The target is an ankyrin repeat domain-containing protein from Pseudomonas.

Target sequence: MGLIALLALAGSSQAEPGVRVIDGRGCLLGLTTGEQTQTQPTLAFVGALYDEPGIRREVLLQMAQTALATGCPADEPVDAGGLTPLNAAILFNRPDLVALLLRYGADPERRIARPGKASDGWNAYQLQAFLKQKRPLDRSAIDRLLDEHRQRAARP

Starting minibinder: MIIDLDNLSKEELREILQENLEEVNKSNIPLPYILRRIRRKLSREEYEDLDFIDDEEEEEEEDEE

Predicted starting complex, target first:
Amino acid sequence: MGLIALLALAGSSQAEPGVRVIDGRGCLLGLTTGEQTQTQPTLAFVGALYDEPGIRREVLLQMAQTALATGCPADEPVDAGGLTPLNAAILFNRPDLVALLLRYGADPERRIARPGKASDGWNAYQLQAFLKQKRPLDRSAIDRLLDEHRQRAARP
Amino acid sequence: MIIDLDNLSKEELREILQENLEEVNKSNIPLPYILRRIRRKLSREEYEDLDFIDDEEEEEEEDEE
């Protein structure tokens, strides 16, 4: 009855092409390219497209903030490799996303789960320190955000 | 552009997200490109940088002019 109807909706692929919210809170997006729909977390979508020149950065930032404000988990990995939204934003050098994620409770002490890799067990501070050493990009904005967060956590 | 969202209902927040998605859908960026972009950003290549010395320029193909 109602259960069967829900399963039938989950199996349908007759939606129009495009990107749409597919869950009640806005944490999951459906990307339809014909008869197939692929699911992506909203925060993964924003993080992957944040530097795309055809989409205004302000729109992507607002999408991420809206998803976090509805209660989407800030630290849930964006892929099977264990990369969190915060660590992805650090990897891609996106200080606006780092600031947003920290504001909504992302934990820079959470450790990356990459068994067998040198980065296994790193937190956001270790990741940033490594990236400063290895890449020529200016990372000072992320340094300030992580330092301010660390000092705030130590004081109260 | 970050709006104070603390006082908005879940319905209002969802409407904001839907409006943002309408702008993405109007961007004329093909969905197969978006899916490939997502897959590339989450690919092993991005993870491999965490485990290697970066001896060469780090360029993403889509930023080349």

Nothing here was measured in a lab: every structure and outcome is computed.

In the binder's second helix, L35 rests on target L31 and Q38, while D54 has no lasting partner. What do L35→M and D54→W do?

Prediction: Predicted affinity holds level, so the starting design stays. M35 adds target T33 and W54 meets target F130 and K134, but contacts fade elsewhere, perhaps offsetting these gains.

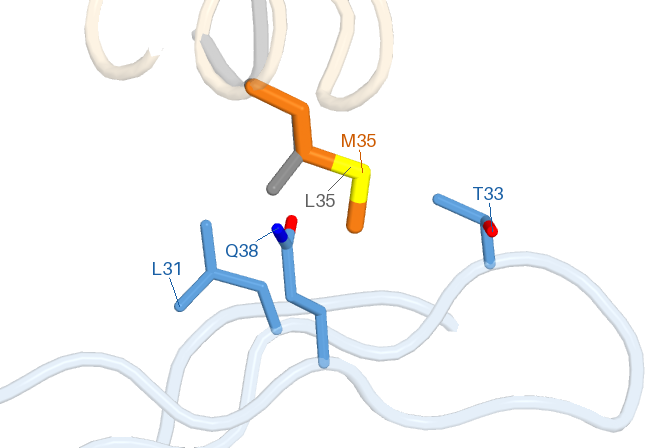
Binder L35→M near target L31, T33 and Q38, with the old side chain gray, the new one orange and target residues blue. The close-ups each come from a single predicted structure, whose polar contacts are dashed; the description keeps to bonds found in a majority of the models.

Binder L42 touches target D79, and binder Y47 hydrogen-bonds to D79 and lies against target L83. How does a mutant with L42→H and Y47→N fare?

Prediction: Predicted affinity hardly moves, and neither edit is kept. H42 only grazes target A80, and N47 target K117. The old contacts may be dispensable, or offset by binder E45 reaching target L83.

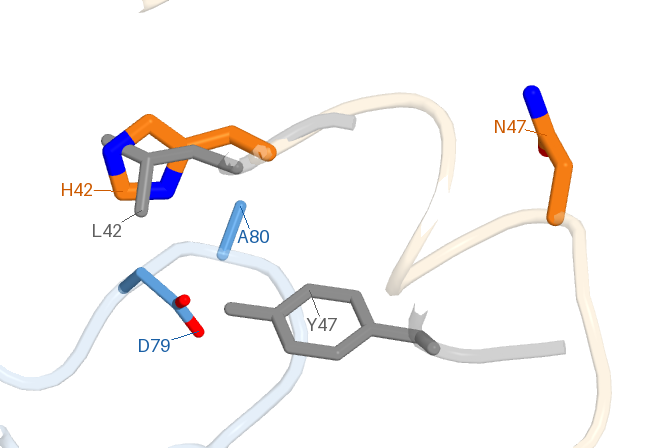
Binder Y47→N and L42→H near target D79 and A80, with the old binder overlaid on the new pose.

Binder L31 contacts target G18 and T33, and binder L35 contacts target L31 and Q38. What follows from L31→I with L35→R?

Prediction: Predicted affinity rises, making this the best design so far. I31 adds target L31, while R35 hydrogen-bonds to that residue's backbone and to target Q38. Arginine's long, hydrogen-donating side chain plausibly suits this partly polar patch, though neither edit is tested alone.

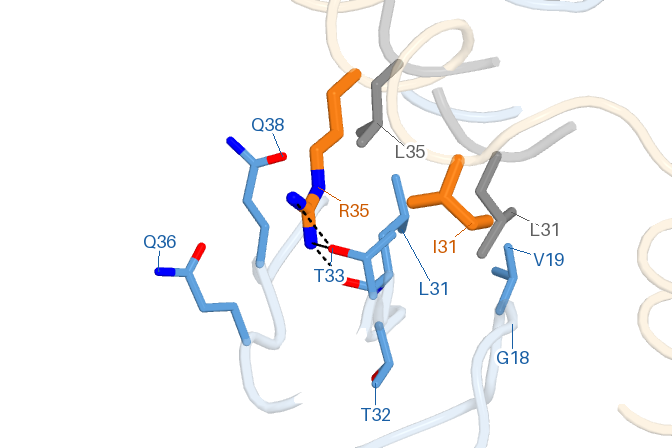
Binder L31→I and L35→R beside target G18, L31, T33 and Q38.

L21, in the binder's first helix, nestles among target V19, R20, V21, L29 and M63. Binder R37 bonds to target A48's backbone and forms a salt bridge with target E52. What about L21→F and R37→Y?

Prediction: Predicted affinity falls sharply, and the mutant is dropped. It has no reliable modelled placement. Phenylalanine may overfill the pocket, tyrosine's lack of charge may matter, or both.

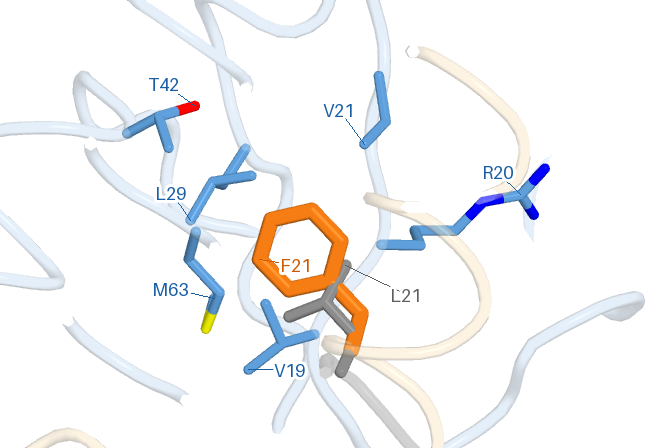
Binder L21→F with target V19, R20, V21, L29 and M63.

Binder loop residue I3 makes a backbone hydrogen bond to target Q65, and binder N20 touches target V59, Q62 and M63. How do I3→L and N20→Q compare?

Prediction: This pair becomes the best design so far, as predicted affinity rises. L3 keeps the bond and adds target Q62, while Q20 hydrogen-bonds to target T66. Glutamine's extra reach may help, but the credit cannot be divided.

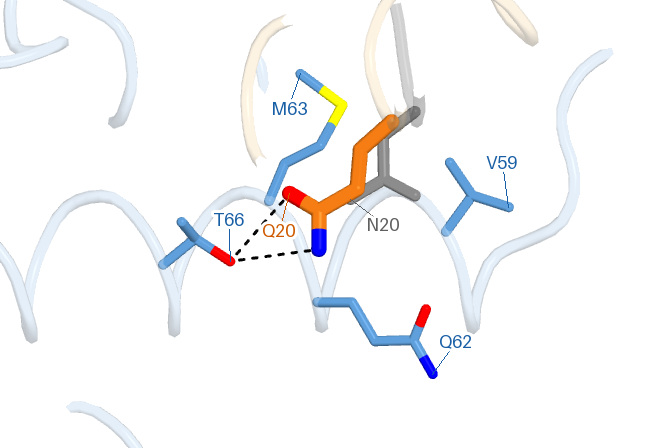
Binder N20→Q beside target V59, Q62, M63 and T66.

Binder R14, in the first helix, hydrogen-bonds to the backbone of target V21 and D23 and touches target G24. What is the effect of R14→A?

Prediction: Predicted affinity is essentially unchanged, so R14 stays. A14 merely touches target R25. The lost bonds seem to contribute little, perhaps because water can replace them.

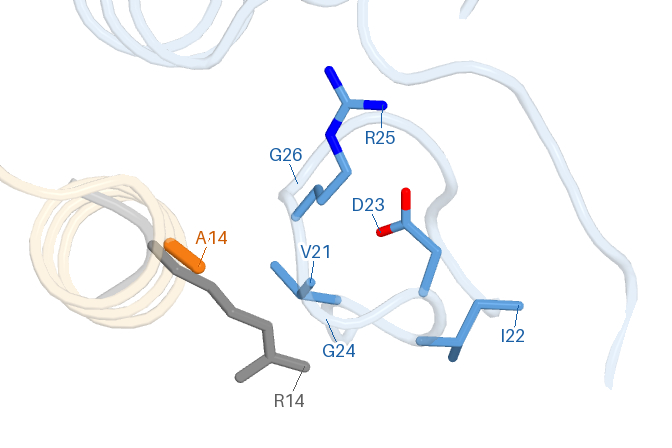
Binder R14→A near target V21, D23, G24 and R25.

Binder V24 lies against target F45 and I55. What happens with V24→K?

Prediction: There is a steep fall in predicted affinity, with no dependable pose, and valine is retained. A long, charged lysine probably cannot be accommodated against these nonpolar side chains.

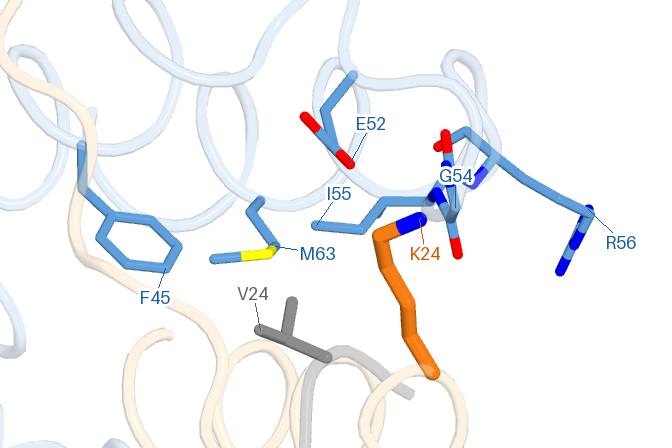
Binder V24→K near target F45 and I55, with the mutant overlaid on the earlier design's pose.

Binder L17 contacts target V21, G26, T42 and M63, while binder I53 just brushes target K134. Where do L17→V and I53→L lead?

Prediction: They leave predicted affinity about level and are not adopted. V17 touches target V21 and T66, and L53 meets target A118. A smaller nonpolar residue seems tolerable at 17, unless L53 masks a cost.

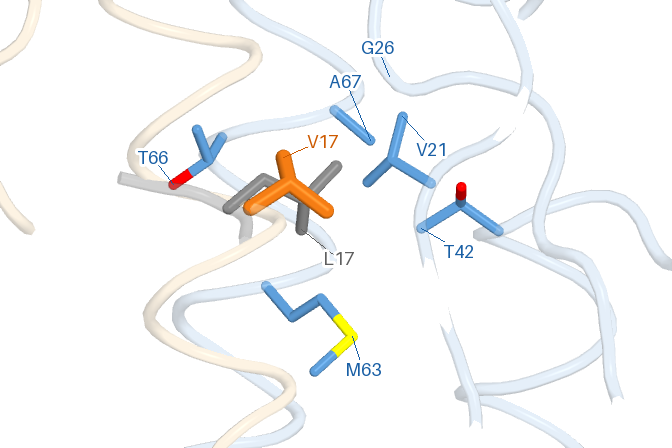
Binder L17→V among target V21, G26, T42, M63 and T66.

Binder N25 hydrogen-bonds to target V19's backbone, and binder I38 sits on target Q40 and A48. How does the design respond to N25→T and I38→Q?

Prediction: Predicted affinity falls, so both are discarded. T25 touches V19 without the bond, and Q38 of the binder keeps only A48. Either the missing bond or the added polarity at 38 could be responsible.

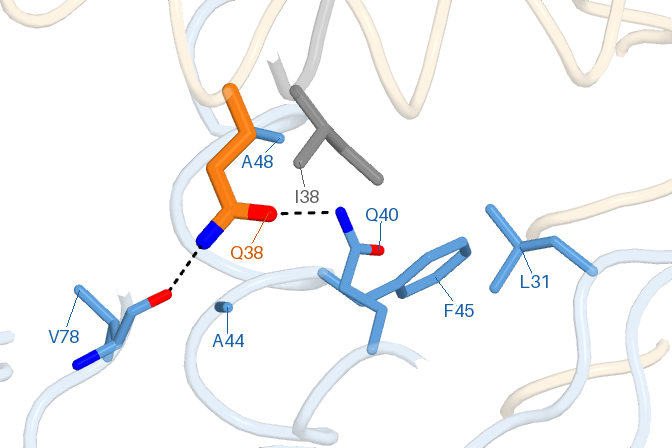
Binder I38→Q near target Q40, A44, F45 and A48.

E46, in the binder's second helix, leans on target L91 and F92. What does E46→W do?

Prediction: No real change in predicted affinity results, and the edit is left out. W46 contacts target L83 and L91 but loses F92. Its nonpolar ring suits these neighbours chemically but may be an awkward shape.

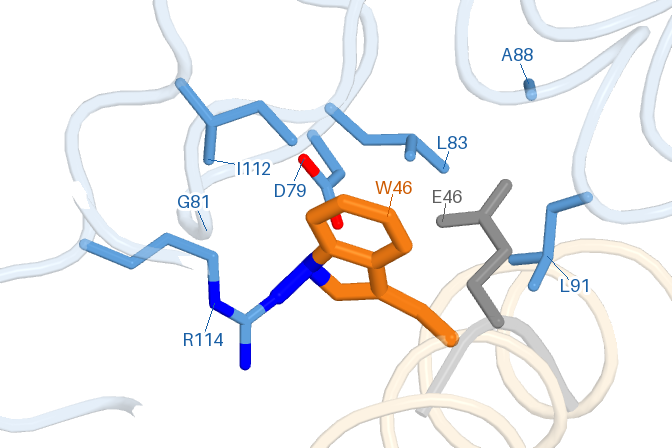
Binder E46→W near target L83, A88 and L91.

Binder L17 touches target V21, G26, T42 and M63, and binder L50 touches target R114, S119, L127 and F130. What comes of L17→A with L50→V?

Prediction: The mutant is set aside because predicted affinity falls. A17 scarcely reaches target V21 and T66, while V50 contacts target W122, L127 and F130. Lost nonpolar packing at 17 is a plausible cause, though V50 may contribute.

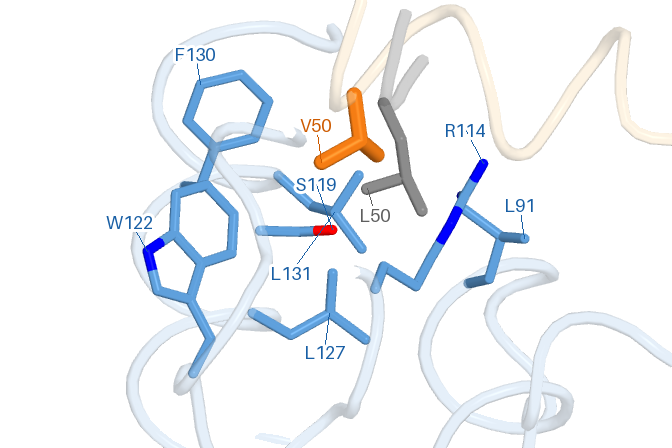
Binder L50→V among target R114, S119, W122, L127 and F130.

Binder R14 bonds to the target backbone at V21 and D23, and binder D49 forms a salt bridge with target R135. What about R14→I and D49→E?

Prediction: Predicted affinity is steady, and neither is carried forward. I14 touches target R25, and E49 preserves the bridge. Position 14 again looks permissive, and either acid appears to serve at 49.

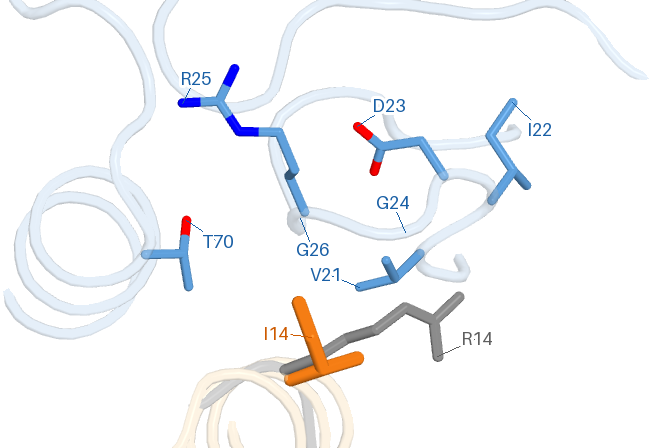
Binder R14→I near target V21, D23, G24 and R25.

With binder L17 seated on target V21, G26, T42 and M63, what does L17→T do?

Prediction: Predicted affinity falls, and leucine stays. T17 makes only glancing contact with target V21 and T66, the binder shifts, and its R14 loses contacts. Since similarly sized valine was tolerated, albeit alongside another edit, threonine's polar hydroxyl is the likely problem.

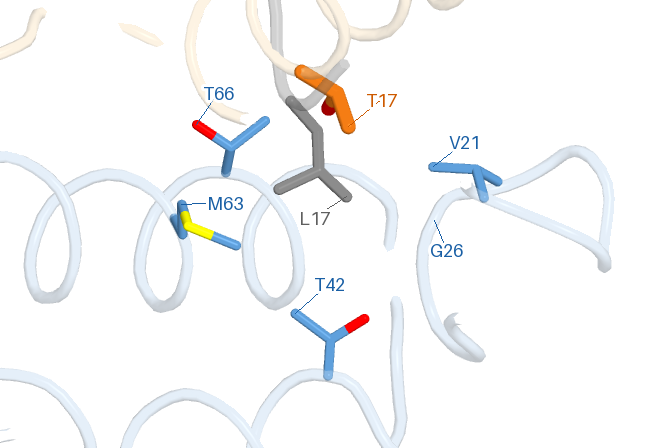
Binder L17→T among target V21, G26, T42, M63 and T66.

Binder I38 rests on target Q40 and A48. How does I38→L fare?

Prediction: It makes little difference to predicted affinity and is not kept. L38 holds both contacts and adds target A44, suggesting that either nonpolar shape fits.

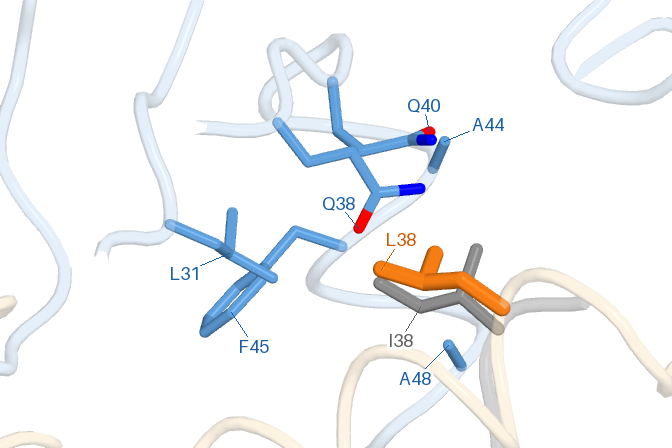
Binder I38→L beside target Q40, A44 and A48.

Binder L13 covers target T66, A69 and T70, while its neighbour R14 bonds to the backbone of target V21 and D23. What follows from L13→V and R14→K?

Prediction: Predicted affinity falls, and the best design so far stands. V13 loses A69, and K14 keeps the bond to D23 only. Because position 14 tolerated alanine and isoleucine, the shorter residue at 13 is the likelier cause.

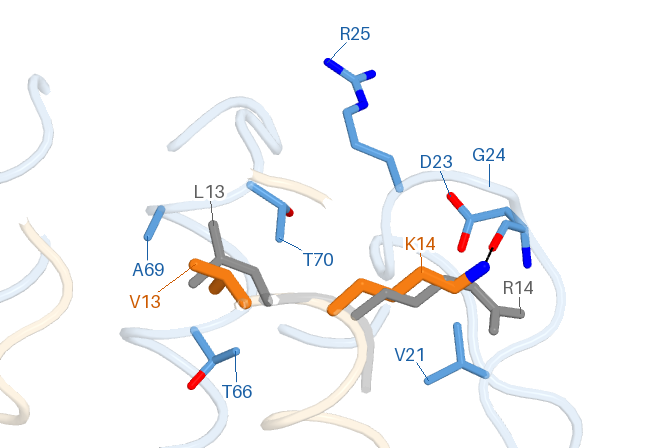
Binder R14→K and L13→V near target V21, D23, T66, A69 and T70.

Binder E46 lies against target L91 and F92. What is the effect of E46→L?

Prediction: Predicted affinity rises, giving a new best design so far. L46 fits among target L83, A88, L91 and F92, and nearby binder L42 gains target A48 and V78. Since tryptophan brought no gain, fit probably matters as well as removing the charge.

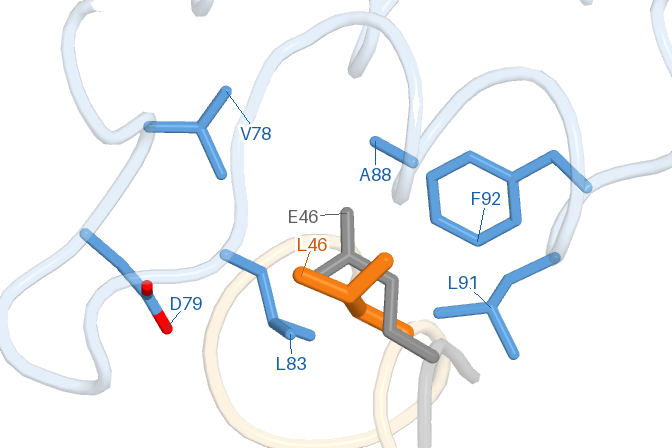
Binder E46→L among target L83, A88, L91 and F92.

Binder R14 bonds to the backbone of target V21 and D23, and binder I31 touches target P17, G18, L31 and T33. What do R14→I and I31→V do?

Prediction: Predicted affinity stays much the same, so neither is adopted. I14 meets target R25, and V31 gives up only P17, apparently a minor contact.

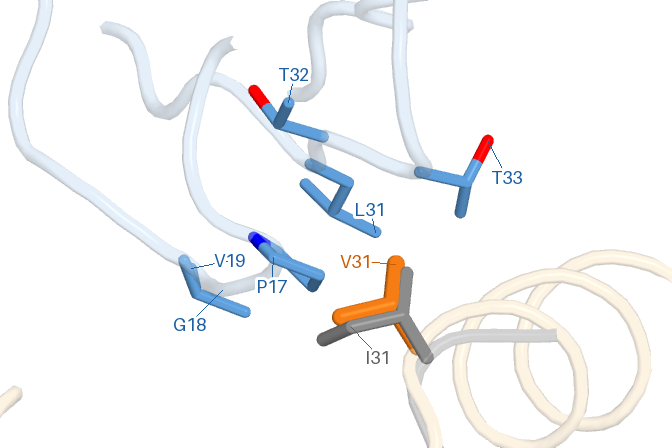
Binder I31→V near target P17, G18, L31 and T33.

The best design overall carries I3→L, N20→Q, L31→I, L35→R and E46→L. Its interface is modelled with confidence, and its predicted affinity is far above the start's.

Final sequence: MILDLDNLSKEELREILQEQLEEVNKSNIPIPYIRRRIRRKLSRELYEDLDFIDDEEEEEEEDEE

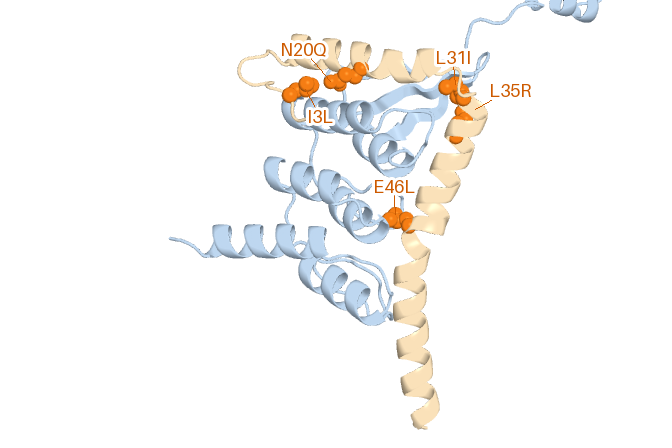
The final complex, with the target pale blue, the binder pale orange and side chains that differ from the start as orange spheres.

The predictions favor well-fitted nonpolar side chains along both binder helices. The clearest cases are leucine at 17 against target V21 and M63, valine at 24 against target I55, and leucine at 46 among target L83, A88, L91 and F92. Isoleucine or leucine serves at 38, and paired edits suggest keeping leucine at 13 and 21.

Polar side chains appear useful where they reach a partner: binder Q20 with target T66 and binder R35 with target Q38, each introduced alongside a nonpolar edit, at 3 and 31 respectively. Binder N25 and R37 are worth retaining on similarly shared evidence, whereas position 14 is permissive despite its hydrogen bonds.

The predictions disfavor lysine at 24, threonine at 17 and the pairing of phenylalanine at 21 with tyrosine at 37. Shortening 13, cutting 17 to alanine and making 38 polar also look risky, and tryptophan's bulk at 46 or 54 brings no predicted gain.